The surface that the nanobody covers on its target, a nuclear transport factor 2 domain-containing protein from Cyanobacteriota, is a hydrophobic patch of strands and loops, bordered by glutamates and a glutamine. All structures and binding effects described here are computed predictions, not experimental observations.

Target sequence: MIKSSQKTSPIHLTEPIIKQYFETLNQANFSETAKLFTINGILKPPFEPPIEGQEAIASYLQQEAREMILLPLEEALETMEIGHTLAEIKGKVTTALFTVNVAWIFILNYQKEIVSVEVKLLASLEELVNLKR

Starting nanobody: QVQLVESGGGVVQPGRSLRLSCAASGFTSGIFWMGWYRQAPGKQRELVASIIVISGSTNYADSVKGRFTISRDNSKNTMYLQMNSLKPEDTAVYYCATLPARHPFSSKYLHWGQGTQVTVSS

Predicted structure:
């Protein structure tokens, strides 16, 4: 019987490219993470301007993401216009100092490449993420 | 120019209380994490208590659970450590530390105060 409120294992992610995003980040293979984005893909970290392009994304991850262990726990998918997929992944990021709740908002194009990832810090996993843009 | 200013240290008898304050300024995008560390003579600096700003989640070292309480005043970026039932083993220099909201995932961005001495002696 699963405990009522705590999830400790990663979920199976529907989209292989999203699975690769988490796997390569957790392996600290940041150049491979960046290659999952389209050529002009965008990473939007918390409280930072968007970072555009694979080279800039790899450089950013190398500077900021080395201490992170990412645990995806919840997935919600939605098909957008022109065949794009919106994927909301909620979970946790653990560092040496803390564990914090996070949402990752992926936009995939019709070829299932990552167009953008927005990263949001959450007070709790129950926090609603505004999907209107 | 980030500044952390600790206050409230002093000399007290065992069993008494002190309240430490840490005032933080100069953070353009706010603070993500705040913590109190302490370092006794001849020992390594250790994390005593911490708080994650967005969630309010707190953490305490086992040696202080039930005696120390971390809290913060959102309006002033001020963190407090209420230290009750003080013991001689709590004698140390206490340091405030913060991690900015802009760089929440890398400890290299920690900012430190100068420290305040707490001495518990009979």
């Amino acid at each position: 019987m699963i405990k009522s409120s705590q999830k400790t294992s990663p979920i199976h992610l529907t989209e292989p490219i999203i699975k690769q995003y988490f796997e390569t980040l957790n392996q600290a293979n940041f150049s491979e993470t960046a290659k999952l984005f389209t050529i002009n893909g965008i990473l939007k970290p918390p409280f930072e301007p968007p970072i555009e392009g694979q080279e800039a994304i790899a450089s950013y991850l190398q500077q900021e993401a080395r201490e992170m262990i990412l645990l995806p726990l919840e997935e919600a998918l939605e098909t957008m216009e022109i065949g794009h997929t919106l994927a909301e992944i909620k979970g946790k990021v653990t560092t040496a100092l803390f564990t914090v709740n996070v949402a990752w908002i992926f936009i995939l194009n019709y070829q299932k490449e990552i167009v953008s990832v927005e990263v949001k810090l959450l007070a709790s996993l129950e926090e609603l993420v505004n999907l209107k843009r | 120019q980030v500044q952390l200013v600790e206050s409230g240290g002093g000399v007290v008898q065992p069993g008494r209380s002190l309240r430490l304050s840490c005032a933080a300024s100069g953070f353009t995008s706010g603070i993500f994490w705040m913590g109190w560390y302490r370092q006794a003579p001849g020992k390594q600096r250790e994390l005593v208590a911490s708080i994650i700003v967005i969630s309010g989640s707190t953490n305490y070292a086992d040696s202080v659970k039930g005696r120390f309480t971390i809290s913060r005043d959102n309006s002033k970026n001020t963190m407090y450590l209420q230290m009750n039932s003080l013991k001689p083993e709590d004698t140390a220099v206490y340091y405030c530390a913060t991690l900015p909201a802009r760089h929440p995932f890398s400890s290299k961005y920690l900012h430190w105060g100068q420290g305040t001495q707490v001495t518990v002696s009979s």

Residues are numbered sequentially along each chain, without an antibody numbering scheme. Initially, the binder's CDR3 loop sets Phe105 against the patch and forms hydrogen bonds with target Gln63, Glu64 and Glu67, while CDR1 and CDR2 lie against target Phe98 and Leu121. Each mutant is made from, and compared with, the best design so far, called the incumbent.

## Tryptophan at 107

Tryptophan in place of Ser107 in CDR3 is far inferior by the score. Serine hydrogen-bonds to target Glu67 through both backbone and side chain. Tryptophan keeps a side-chain bond and packs against Glu67 and Leu97, but loses the backbone bond, suggesting that its bulk displaces the loop.

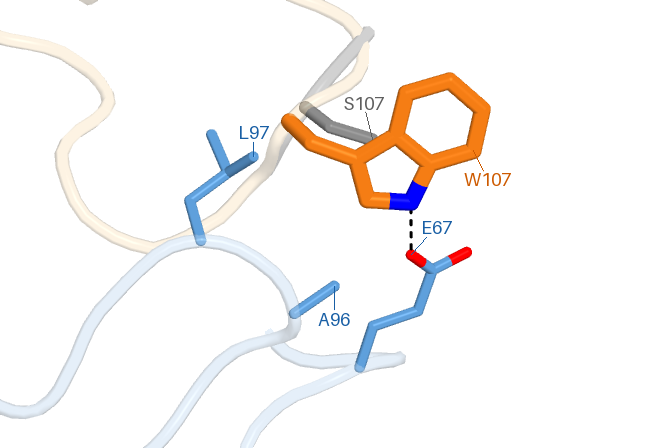
Tryptophan (orange) in place of Ser107 (gray), with target Glu67, Ala96 and Leu97 in blue. Dashes in these pictures mark polar contacts in a single prediction; the text counts only contacts that most of the models share.

## Leucine at 54

Leucine in place of Ile54 in CDR2 is predicted to be harmless but no help. It keeps isoleucine's contacts with target Leu121 and Leu122 and gives up Ala123, apparently a minor loss. Isoleucine stays.

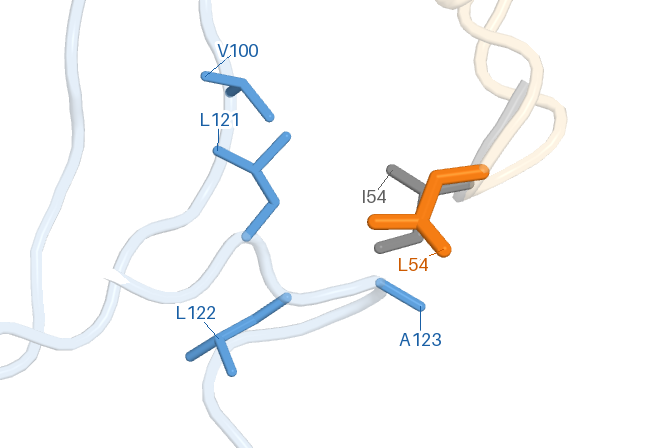
Leucine in place of Ile54, with target Leu121, Leu122 and Ala123.

## Alanine at 105

With alanine in place of Phe105, predicted affinity decreases sharply. The phenyl ring contacts target Met68, Val93, Thr95, Phe98, Val100 and Leu121, a span no methyl group could cover. The mutant cannot be placed reliably on the target, so lost hydrophobic packing is only the likely explanation.

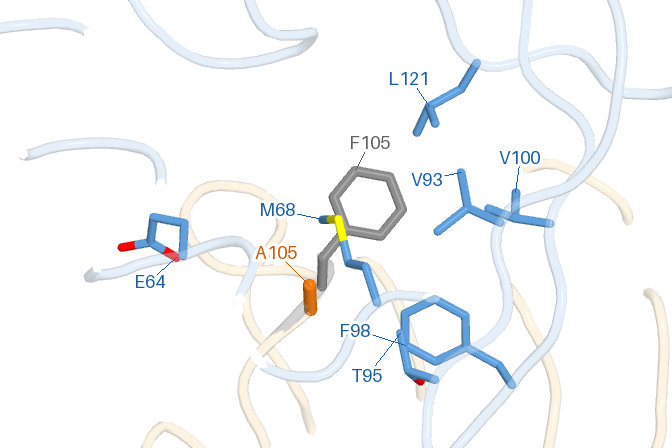
Alanine in place of Phe105, with target residues including Met68, Val93, Phe98 and Val100.

## Threonine at 52

Threonine in place of Ile52 in CDR2 comes out behind in the prediction. Isoleucine rests against target Phe98, whereas the smaller, more polar threonine only grazes it, probably leaving the ring less well covered.

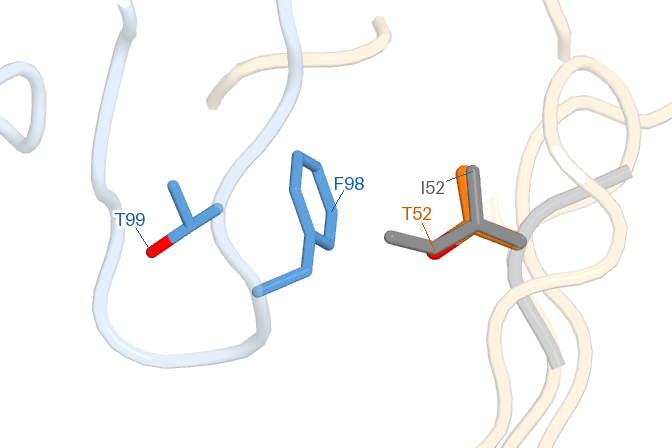
Threonine in place of Ile52, with target Phe98 and Thr99.

## Aspartate at 55

Aspartate in place of Ser55 in CDR2 is predicted to be harmful. Both residues touch target Ala123, so that contact does not explain the result. A charge may be costly beside this nonpolar stretch.

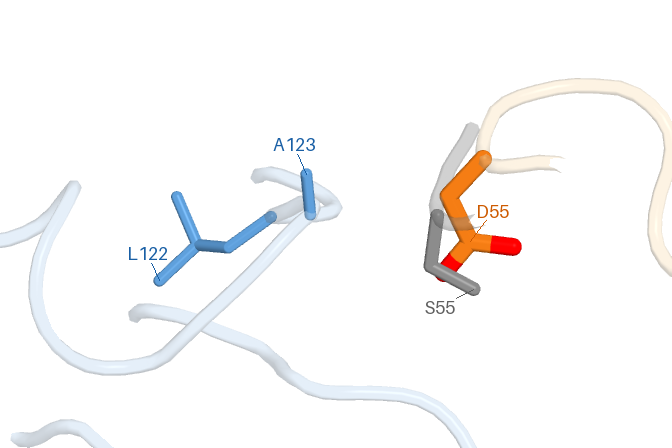
Aspartate in place of Ser55, with target Leu122 and Ala123.

## Threonine at 55

Threonine in place of Ser55 is about level with the incumbent by the score and is not kept. Its contact with target Ala123 becomes marginal, and binder Ile54 leaves target Leu121 and Leu122. New packing elsewhere, including binder Phe32 against target Phe47, may compensate.

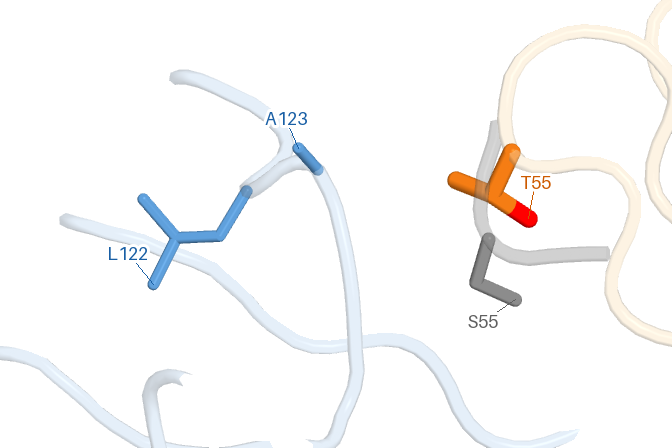
Threonine in place of Ser55, with target Leu122 and Ala123.

## Isoleucine at 108

Isoleucine in place of Lys108 in CDR3 comes out far behind in the prediction. Lysine hydrogen-bonds to the backbone and side chain of target Gln63, in a helix. The mutant's binding geometry is uncertain, but a branched hydrocarbon plausibly suits this polar border poorly.

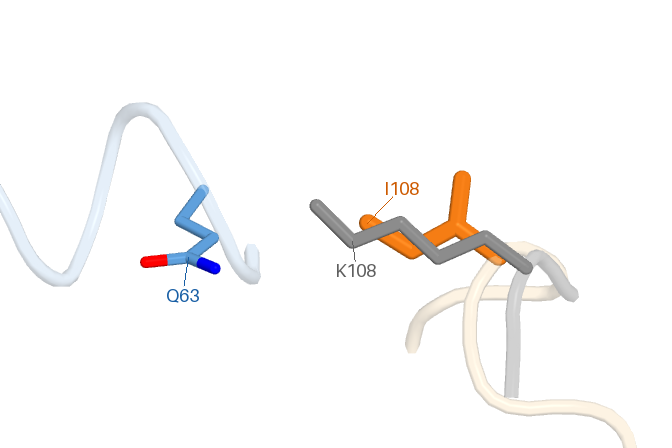
Isoleucine in place of Lys108, with target Gln63.

## Tryptophan at 105

With tryptophan in place of Phe105, predicted affinity increases, and this mutant replaces the starting design as the incumbent. The indole retains target Met68, Val93, Phe98, Val100 and Leu121 and exchanges Thr95 for Pro46. The larger ring probably fills the patch better, although binder Ile54 loses its packing against target Leu121 and Leu122.

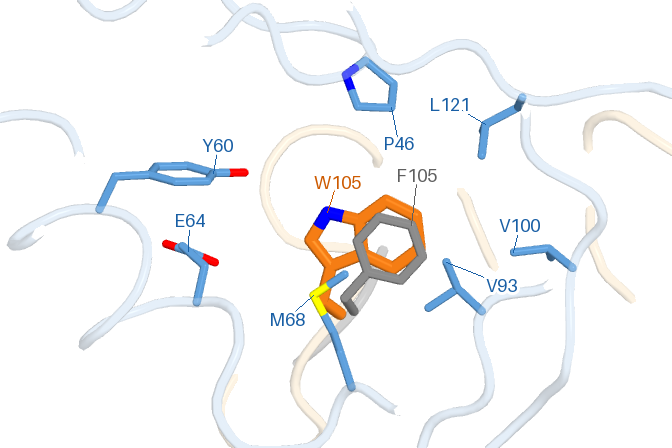
Tryptophan in place of Phe105, with target residues including Pro46, Met68, Val93 and Val100.

## Leucine at 55

Leucine in place of Ser55 is superior by the score and is carried forward. Where serine touches target Ala123, leucine reaches Leu121. A preference for nonpolar packing here would also fit the neutral threonine and the unfavorable aspartate.

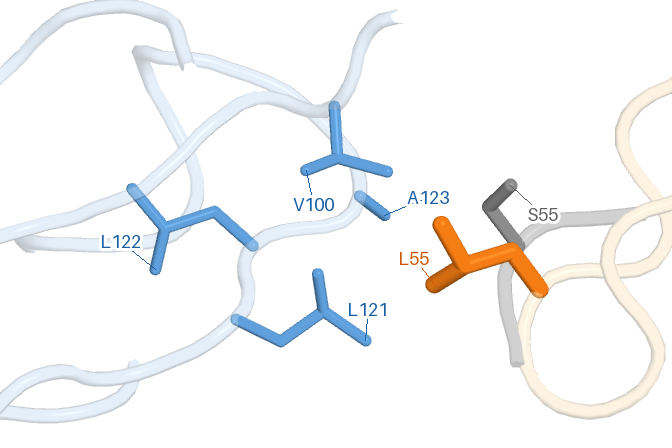
Leucine in place of Ser55, with target Val100, Leu121, Leu122 and Ala123.

## Methionine at 104

Methionine in place of Pro104 in CDR3 is predicted to be helpful and joins the incumbent. Proline by now only brushes target Phe47 and Phe98, whereas methionine lies against Pro46, Phe47 and Leu121. Its flexible, nonpolar chain appears to outweigh several losses, including the contacts of binder Leu55 with target Leu121 and of binder Trp105 with target Phe98.

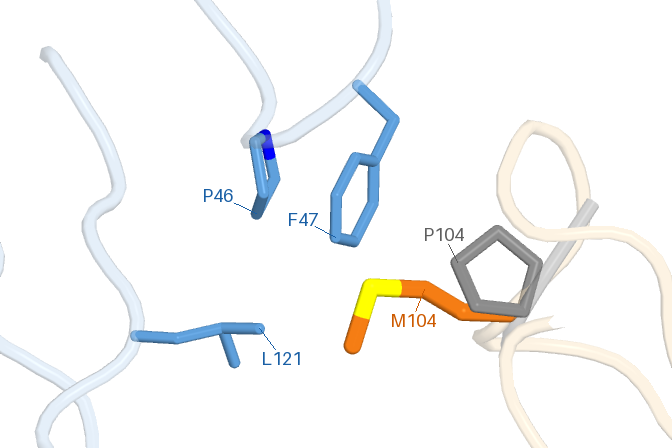
Methionine in place of Pro104, with target Pro46, Phe47 and Leu121.

## Glutamate at 108

Glutamate in place of Lys108 leaves predicted affinity about unchanged, and lysine stays. A salt bridge with target Arg66 replaces the hydrogen bond to the Gln63 backbone. One polar contact seems to offset the other despite the charge reversal.

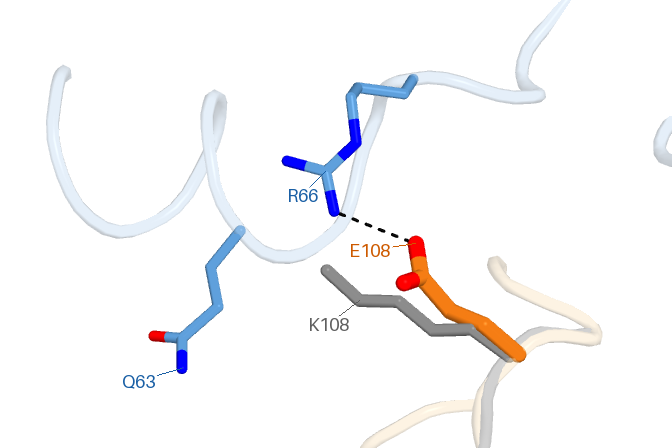
Glutamate in place of Lys108, with target Gln63 and Arg66.

## Tyrosine at 104

Tyrosine in place of Met104 is far inferior by the score. It keeps target Pro46 and Phe47 and adds hydrogen bonds to the Pro46 backbone and Glu48, but abandons Leu121. Binder Lys108 and Tyr109 also lose contacts with target Gln63 and Glu64, respectively. The rigid ring may shift CDR3 at a cost that the new bonds cannot repay.

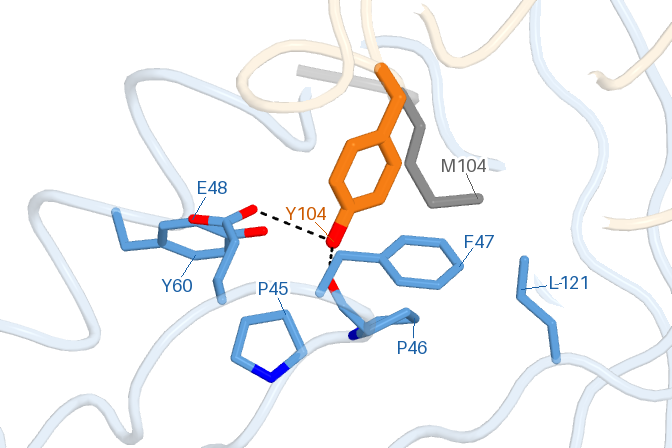
Tyrosine in place of Met104, with target Pro46, Phe47, Glu48 and Leu121.

## Leucine at 54 in a changed background

Leucine in place of Ile54 again comes out about even in the prediction and is not kept. Isoleucine now contacts target Phe47, while leucine meets Val129 and Leu131 near the target's C-terminus. These shifting partners suggest that the position has no single required contact.

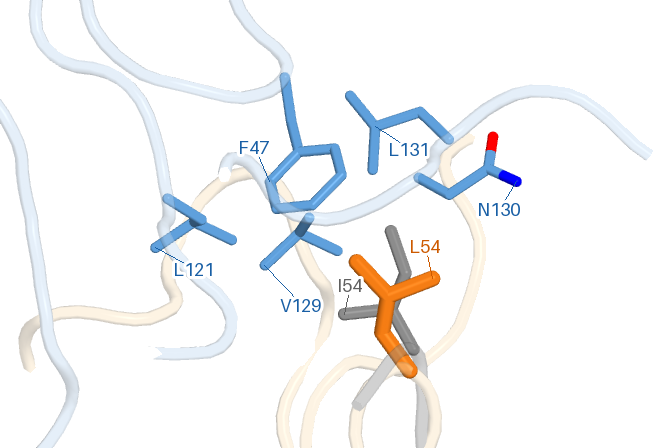
Leucine in place of Ile54, with target Phe47, Val129 and Leu131.

## Arginine at 99

Arginine in place of Leu99 in CDR3 is predicted to be very harmful. Leucine only skims target Leu97 and Phe98. Arginine packs against Leu97, but binder Ser107 loses that contact, and binder Lys108 and Tyr109 lose their existing hydrogen bonds to target Gln63, although Lys108 forms another. A long, charged side chain beside a hydrophobic loop may unsettle its neighbors.

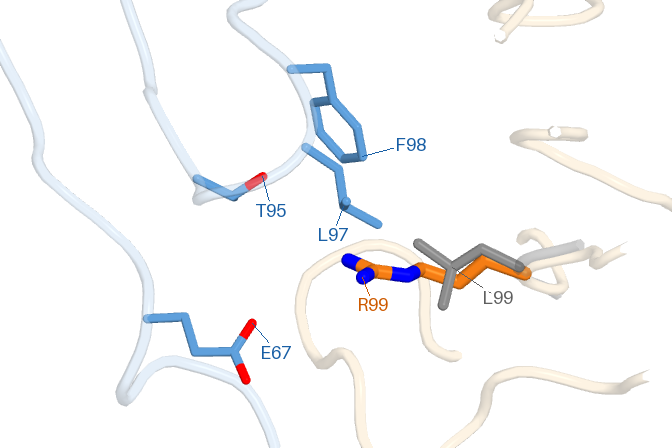
Arginine in place of Leu99, with target Glu67, Thr95, Leu97 and Phe98.

## Arginine at 108

Arginine in place of Lys108 is predicted to be harmless, without displacing the incumbent. It preserves the bond to the backbone of target Gln63 and adds packing there, but approaches the like-charged Arg66. These effects may cancel.

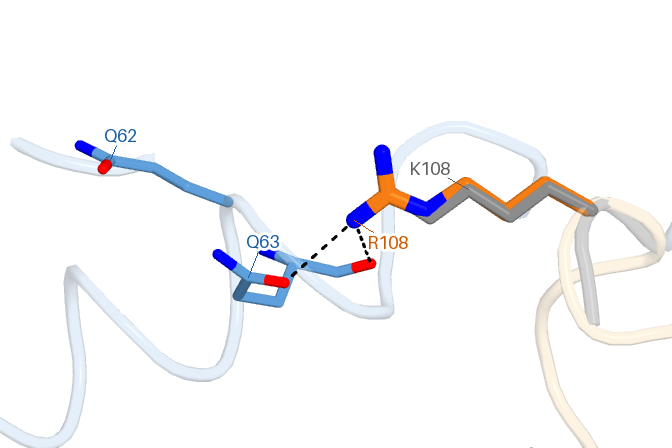
Arginine in place of Lys108, with target Gln62 and Gln63.

## Histidine at 107

Histidine in place of Ser107 is roughly equivalent by the score, so serine stays. Both hydrogen bonds to target Glu67 and the Leu97 contact survive, while added packing against Glu67 and Ala96 brings no evident gain. The contrast with tryptophan, though tested in an earlier background, suggests that the backbone bond matters more than extra packing.

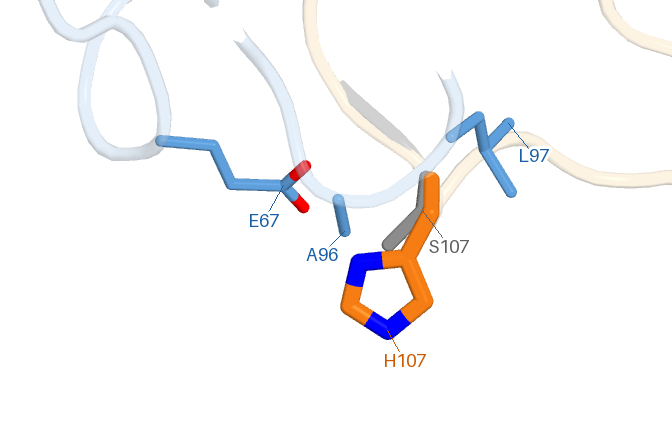
Histidine in place of Ser107, with target Glu67, Ala96 and Leu97.

## The resulting design and the target's preferences

The best design overall carries leucine in place of Ser55, methionine in place of Pro104 and tryptophan in place of Phe105. It comes out far ahead of the start in the prediction, and its interface is modelled with confidence.

Final nanobody: QVQLVESGGGVVQPGRSLRLSCAASGFTSGIFWMGWYRQAPGKQRELVASIIVILGSTNYADSVKGRFTISRDNSKNTMYLQMNSLKPEDTAVYYCATLPARHMWSSKYLHWGQGTQVTVSS

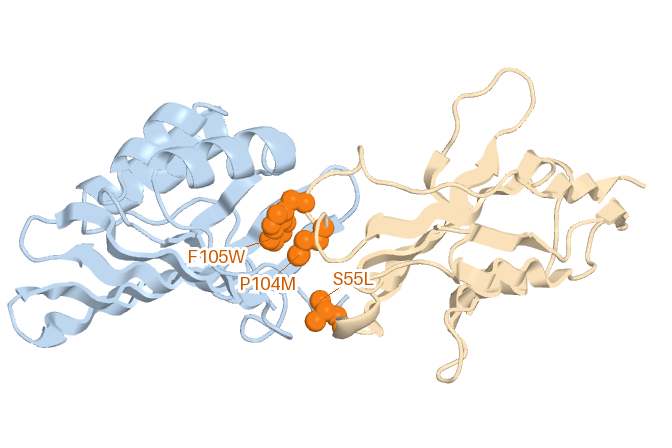
The final complex, with the target pale blue, the binder pale orange and the substituted side chains as orange spheres.

The predictions favor an interface carried by CDR3, with a large aromatic residue at binder position 105 against target Pro46, Met68, Val93 and Val100, and a flexible hydrophobic one at 104 spanning target Pro46, Phe47 and Leu121. Binder Phe32, Trp33 and Ile52 cover target Phe98; of these only 52 is varied, and isoleucine is preferred to threonine. Leucine is favored at 55, although its direct contact does not persist in the final model.

At the polar border, the predictions favor a residue at binder position 107 that keeps the backbone bond to target Glu67, such as serine or histidine, and a long polar side chain of either charge at 108. They disfavor alanine at 105, bulky rings such as tyrosine at 104 or tryptophan at 107, isoleucine at 108, and charges beside nonpolar surface, as with aspartate at 55 or arginine at 99.